Computational affinity maturation of a minibinder against the POP5 subunit of ribonuclease P/MRP

The target is the ribonuclease P/MRP protein subunit POP5 from Embryophyta, and the sequence shown may be a single domain of it.

Target sequence: MVVFKNRYMVLEMVVGHGLRLADVKITQNDVASAIQESLLVNFGEYGLASSLPSLQVKYVNGGTGICVVRSSRKQYRTIWAAITFVTEIRKLPLVFNLLDLSVQVRVGGQRSSVTQRS

Starting minibinder sequence: EEEEEEEEEEEEEEEEEEEEEEEEEEADAEEEVKHGRNILKIMKRQGGKVIKKNKNPKLLKIQIKNYRKVMRPTRRIIKRYLKKLKKQ

Predicted structure:
């Protein structure tokens, strides 16, 4: 239904133990897997299944630790909550810090308006 | 104290939604509240477990901050809907 109400979460990965993010080499697949595991563990099979179609990790910068995750309006709170529950990726202690939540956000800092109904 | 700030934020959200008014949006609001209550229930239950597992105090501080960022807007949506019901 909603077109311009997709949610983009700009996140910062913060690692523990004084490690630098460049040393951790976290990929888009790593972030996607961590979020999906959190959805399954914390929200169950239904939470994962209902959120998975709209969950997209659009961008991960290994140098800065910035991640952009896209979700639907309907599922973004579930996905956002699952992100806050992440405590590690591949056994490396890590949490996400939300820097920005946008309604109509282009990947990589570009902006576009999208209007559509479904 | 924070209720007054929440009401101002609600007014801003309403302005953005007015451009997409449809009868289905009223049904979506009820489902959004039901969904929000479920999220709050899960976060309260699971948040305590996850928070206890995080042994790094700097990471835990950030995790709690972000946990609150999710909880606050979700409560606001439910509160706004309940206010609407009282006026009916």

Structures and effects on binding alike are computed, the latter from how a structure prediction model scored the interface, and nothing here was measured.

The first mutant carried the edit Y67→I, in the binder's second helix. It was expected to enhance affinity, so it became the parent sequence. In the starting design, Y67 lay against the target's F85, and I67 kept that same contact. The tyrosine had made no hydrogen bond to the target, so no polar contact was given up. A plausible inference is that a smaller, wholly greasy side chain suited the greasy ring of F85 better than a larger one carrying a hydroxyl.

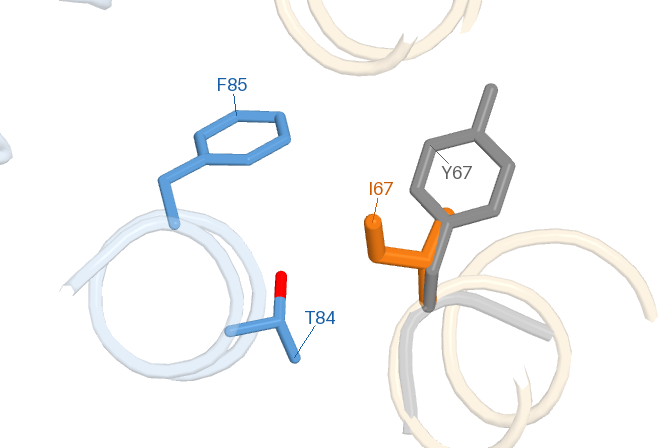
Close-up of Y67→I beside target residues T84 and F85, with the old side chain in gray, the new one in orange and the target's residues in blue. These views use one predicted model apiece and draw its polar contacts as dashes; the text counts only contacts that most of the models share.

The next mutant added I77→M, near the C-terminal end of the binder's second helix. This edit too was expected to enhance affinity, and the parent sequence now held both I67 and M77. Before and after, binder residue 77 rested against the target's R77. Methionine is longer and more flexible than isoleucine, which may have let it lie better along the arginine's long side chain. The pose also moved: the binder's I39 gained a contact with the target's T78, and the binder's K69 gained one with L98. The benefit may therefore not have come from residue 77 alone.

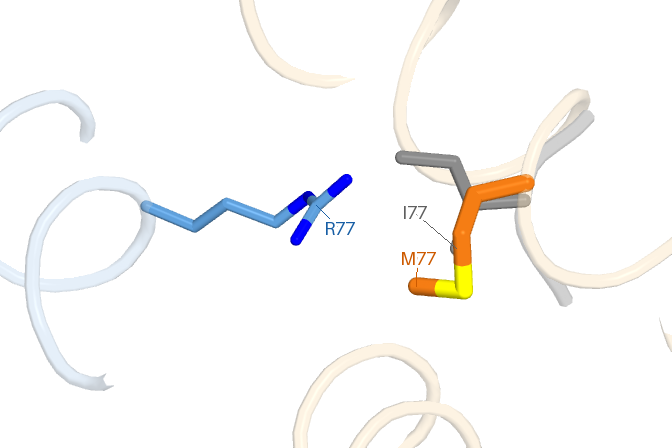
Close-up of I77→M beside target residue R77.

V50→H changed a residue in the binder's first helix. The mutant was expected to reduce affinity, and the parent sequence was kept. V50 had sat against the target's F85. H50 still touched that ring and added a hydrogen bond to the target's N42, while elsewhere the binder's E21 formed a salt bridge with K5. Against these gains, the binder's Q63 lost its contact with V95 and N66 lost its contact with T84. The likely reading is that a polar side chain was a poor trade for a greasy one at this spot, and that the new polar contacts did not make up for it.

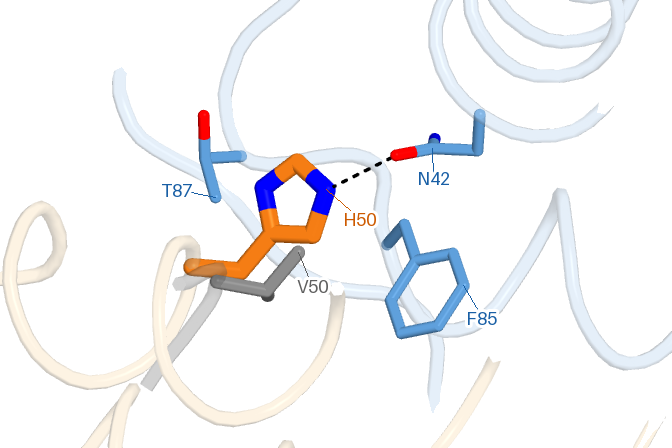
Close-up of V50→H beside target residues N42, F85 and T87.

In the second helix, N66→Q lengthened a side chain by one carbon while keeping its amide group. It was expected to leave affinity about the same, so N66 stayed. The parent's N66 touched the target's T84 and N97, and hydrogen-bonded to N97 and to the backbone of L98. Q66 kept every one of these contacts, which fits the small effect. A few neighboring contacts did disappear as the pose moved: I62 with N97, K69 with L98, and T74 with R77, the first of each pair being the binder's.

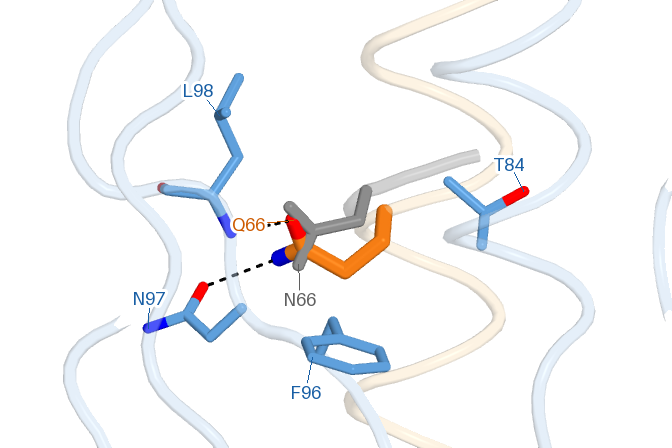
Close-up of N66→Q beside target residues T84, F96, N97 and L98.

E12→Y fell in the long, glutamate-rich loop at the binder's N-terminus. Little change in affinity was expected, and the parent sequence carried on unaltered. Neither E12 nor Y12 held a lasting contact with the target, so swapping a charge for an aromatic ring had nothing nearby to act on. In the shifted pose, the binder's E25 formed a salt bridge with the target's R73, but this brought no clear predicted benefit.

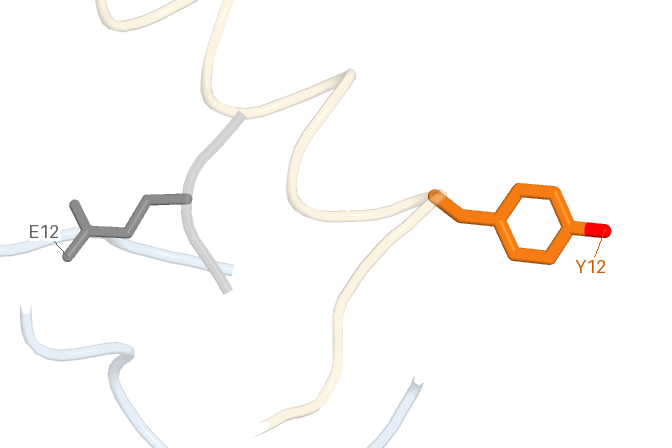
Close-up of E12→Y with the old binder laid onto the new pose, where no target residue is close enough to be drawn.

E32→P replaced an acidic residue in the binder's first helix. It was expected to reduce affinity, and the parent sequence kept its glutamate. E32 had formed a salt bridge with the target's R77, whereas P32 made no lasting contact with the target. The binder's K69 also lost its contact with L98. Losing a negative charge opposite a positive one is the simplest explanation, although proline can also disturb a helix, and this mutant cannot separate the two effects.

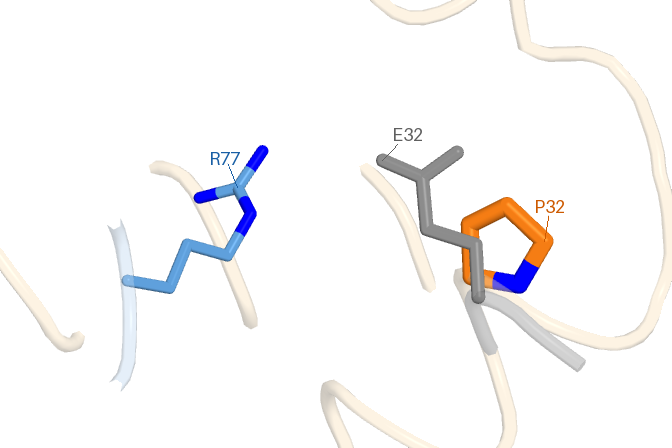
Close-up of E32→P beside target residue R77.

With E9→Y, the change returned to the N-terminal loop. Affinity was expected to stay about the same, and E9 was retained. The parent's E9 only grazed the target's V2, and Y9 lost even that. The pose moved, but no other contact was recorded as gained or lost. A side chain with so slight a hold on the target probably had little to contribute, whether charged or aromatic.

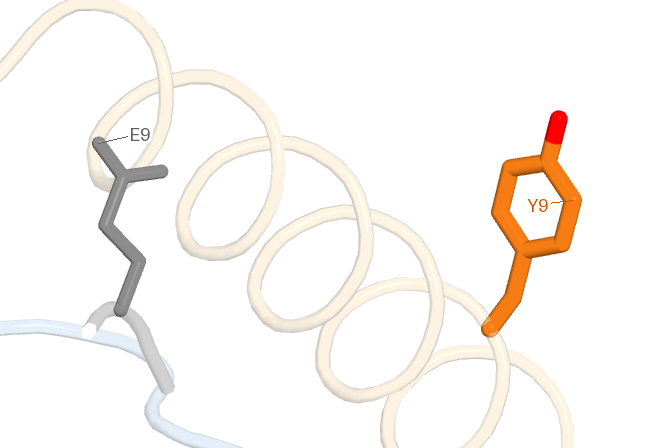
Close-up of E9→Y with the old binder laid onto the new pose, where no target residue is close enough to be drawn.

E17→Q, in the same loop, removed a negative charge while nearly preserving the side chain's size. The mutant was expected to bind about as well as the parent sequence, which was left as it was. E17 had no lasting contact with the target, and Q17 came only within grazing distance of F4. That faint touch on a greasy ring would not be expected to add much, and the lost charge had no recorded partner on the target.

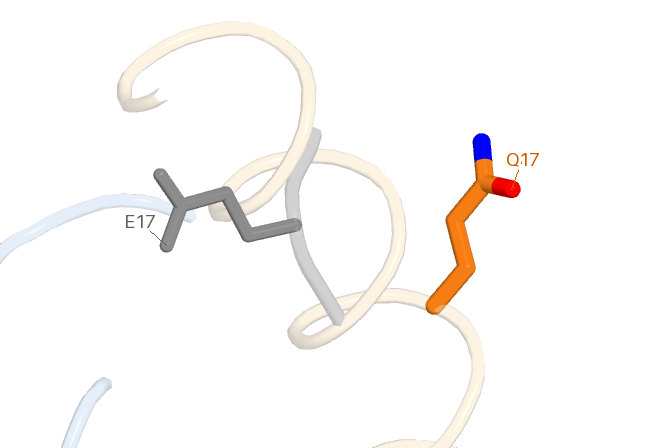
Close-up of E17→Q with the old binder laid onto the new pose, where no target residue is close enough to be drawn.

L59→Y changed a residue in the binder's second helix. A large reduction in affinity was expected, so L59 remained in the parent sequence. The leucine had nestled among the target's V14, V15, G16, P93 and V95. Y59 touched all five, added L94, and gained hydrogen bonds to the backbone of G16 and P93. On contacts alone, this should have looked like an improvement, so the list does not explain the result. One possibility is that the bulkier, more polar tyrosine was poorly accommodated in a greasy site that leucine already filled. The lesson is that more contacts do not guarantee a better predicted interface.

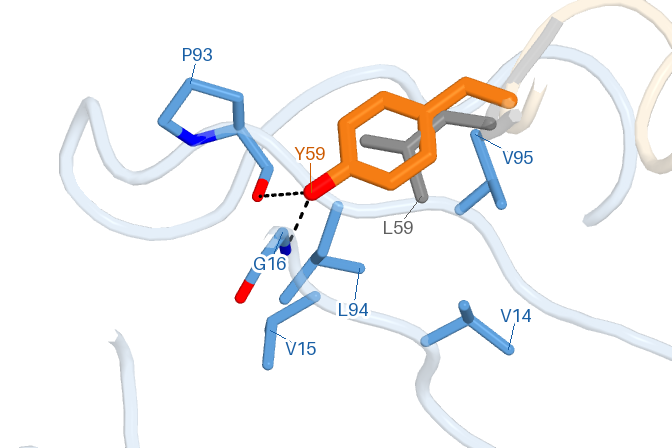
Close-up of L59→Y beside target residues V14, V15, G16, P93, L94 and V95.

E15→M put a greasy side chain in place of a charged one in the N-terminal loop. It was expected to make little difference to affinity, and the parent sequence did not change. Neither E15 nor M15 kept a lasting contact with the target. Although the pose moved, no contact elsewhere was recorded as changing. Without a target surface to rest on, the greasy methionine probably had no way to help.

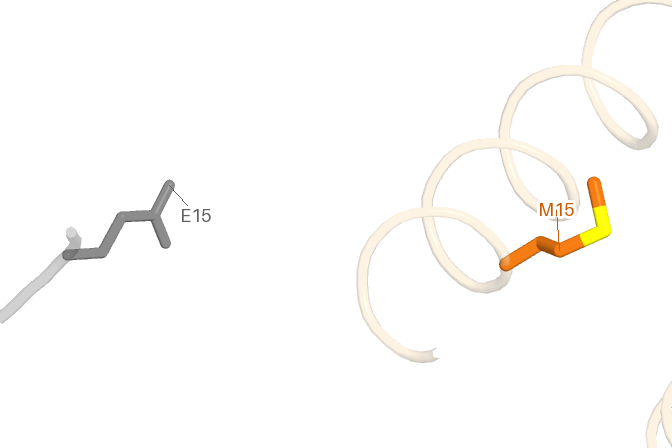
Close-up of E15→M with the old binder laid onto the new pose, where no target residue is close enough to be drawn.

I62→L, in the second helix, exchanged two greasy side chains of equal size but different branching. Affinity was expected to be about the same, and I62 was kept. Both residues rested against the target's V14, V95 and N97. The binder's N66 lost its contact with T84 as the pose moved, without a clear predicted cost. The similar outcome is consistent with this site needing greasy bulk more than one particular branching pattern.

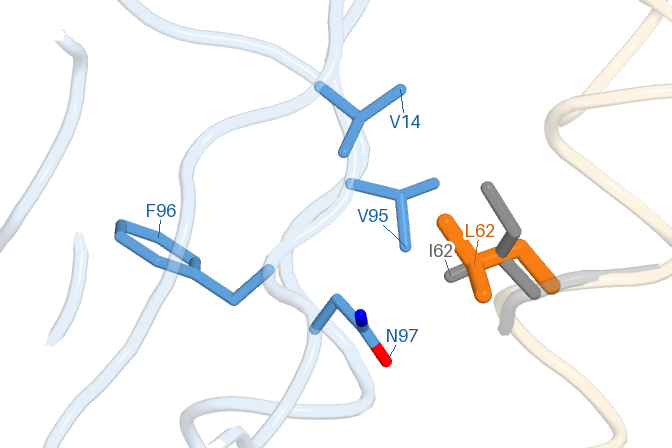
Close-up of I62→L beside target residues V14, V95, F96 and N97.

E10→D shortened an acidic side chain in the N-terminal loop without changing its charge. No real change in affinity was expected, and the parent sequence stood. E10 had merely brushed the target's V2, and D10 did not keep that touch. The contact was slight to begin with and paired a charged residue with a greasy one, so its loss would be expected to matter little.

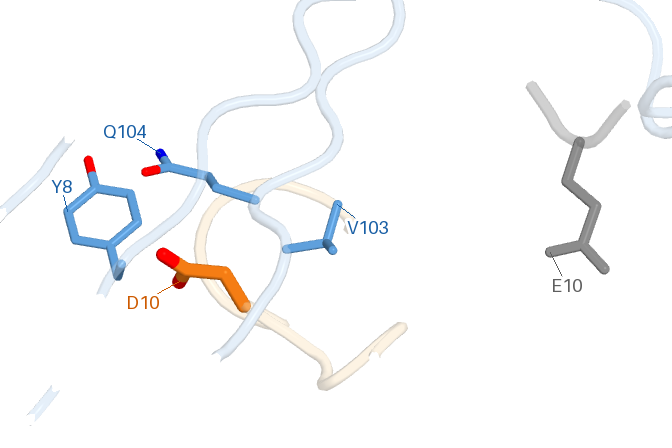
Close-up of E10→D with the old binder laid onto the new pose, near target residues Y8, V103 and Q104.

E13→P gave the same loop a rigid, uncharged residue. The mutant was expected to hold affinity roughly level, and E13 was retained. Residue 13 had no lasting contact with the target in either form. The binder's D28 gained a salt bridge with the target's R73 in the new pose, yet the overall prediction hardly moved. The contacts do not show why that extra charge pair failed to count for more.

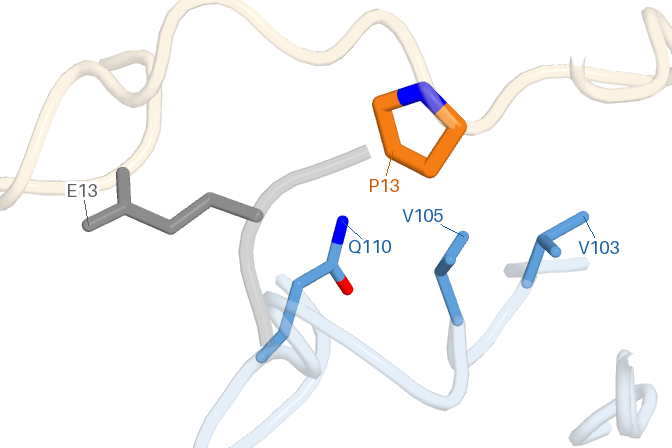
Close-up of E13→P with the old binder laid onto the new pose, near target residues V103, V105 and Q110.

E21→D, further along the loop, again shortened an acid while preserving its charge. It was expected to leave affinity much the same, so the parent sequence was retained. Neither version held on to the target. The binder's T74, in the second helix, lost its contact with R77, with no clear predicted penalty. Keeping the charge and having no direct contact to lose both fit the small effect.

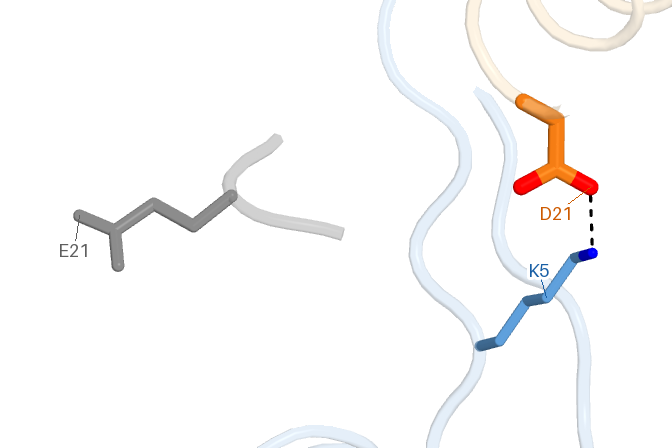
Close-up of E21→D with the old binder laid onto the new pose, near target residue K5.

N66→V came back to a position in the second helix, this time removing the amide. It was expected to reduce affinity, and N66 stayed in place. V66 still touched the target's T84 and N97, but the hydrogen bonds to N97 and to the backbone of L98 were gone. The binder's T74 also lost its contact with R77. Glutamine had kept both hydrogen bonds and left the prediction about level, even though it too lost the T74 contact. The comparison suggests that the polar amide, more than simple contact, is what matters here.

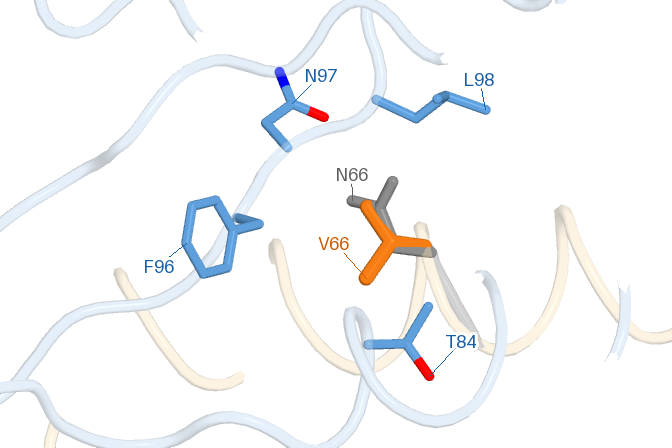
Close-up of N66→V beside target residues T84, F96, N97 and L98.

E9→I placed a greasy, branched side chain in the N-terminal loop. Affinity was expected to remain about the same, and E9 was kept. The glutamate's glancing touch on the target's V2 disappeared, and I9 made no lasting contact in its place. Tyrosine at this position had behaved the same way. Neither an aromatic nor an aliphatic side chain found a hold on the target from here.

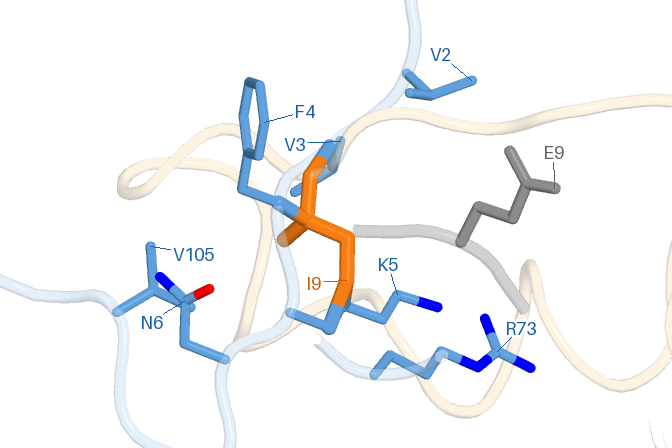
Close-up of E9→I with the old binder laid onto the new pose, near target residues V2, V3, F4, K5, N6, R73 and V105.

E13→D kept the negative charge at a loop position while trimming the side chain. Its expected effect on affinity was negligible, and the parent sequence was unchanged. Neither E13 nor D13 had a lasting contact with the target. Elsewhere, the binder's D28 formed a salt bridge with R73, and N66 gained a hydrogen bond to the backbone of F96. Proline at position 13 had been accompanied by the same D28 salt bridge and a similarly flat outcome, so that bridge does not appear to be a strong lever in these predictions.

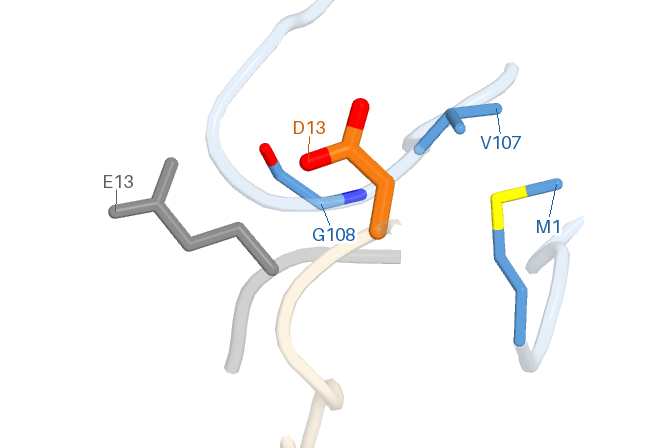
Close-up of E13→D with the old binder laid onto the new pose, near target residues M1, V107 and G108.

The best design therefore combined Y67→I and I77→M, and it was expected to bind with far higher affinity than the starting sequence.

Best minibinder sequence: EEEEEEEEEEEEEEEEEEEEEEEEEEADAEEEVKHGRNILKIMKRQGGKVIKKNKNPKLLKIQIKNIRKVMRPTRRMIKRYLKKLKKQ

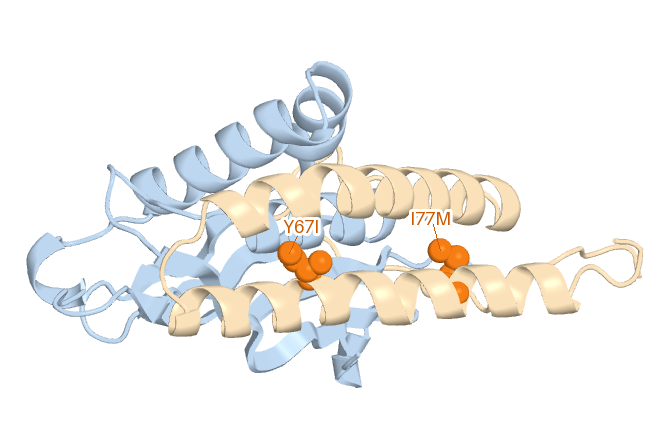
The whole complex of the best design, with the target in pale blue, the binder in pale orange and the side chains that differ from the start as orange spheres.

For this target, the predictions favor a binder whose two helices carry the interface. At the heart of the second helix, position 59 calls for leucine against V14, V15, G16, P93 and V95, and tyrosine is best avoided there despite its added contacts. Position 62 accepts isoleucine or leucine beside V14, V95 and N97. Position 66 wants an amide, either asparagine or glutamine, to hydrogen-bond with N97 and the backbone of L98, and valine cannot do that job.

Around the target's F85, the predictions favor isoleucine over tyrosine at position 67 and valine over histidine at position 50. This is not a ban on polar residues near that ring, since the binder's Q46 touches both F85 and N42 in the best design. Near the target's R77, position 77 does better with methionine than isoleucine, though the accompanying shift in pose may share the credit. Position 32 favors glutamate, whose charge pairs with R77, and proline there is best avoided.

Other residues of the first helix, including H35, I39, I42 and M43, also meet the target in the model, but no edit tested them. In the N-terminal loop, edits at positions 9, 10, 12, 13, 15, 17 and 21 made little predicted difference, whether they changed charge, size or greasiness. The predictions favor spending effort on the helix positions that face the target, and judging each edit by how well its side chain suits its surroundings, not by the number of contacts it adds.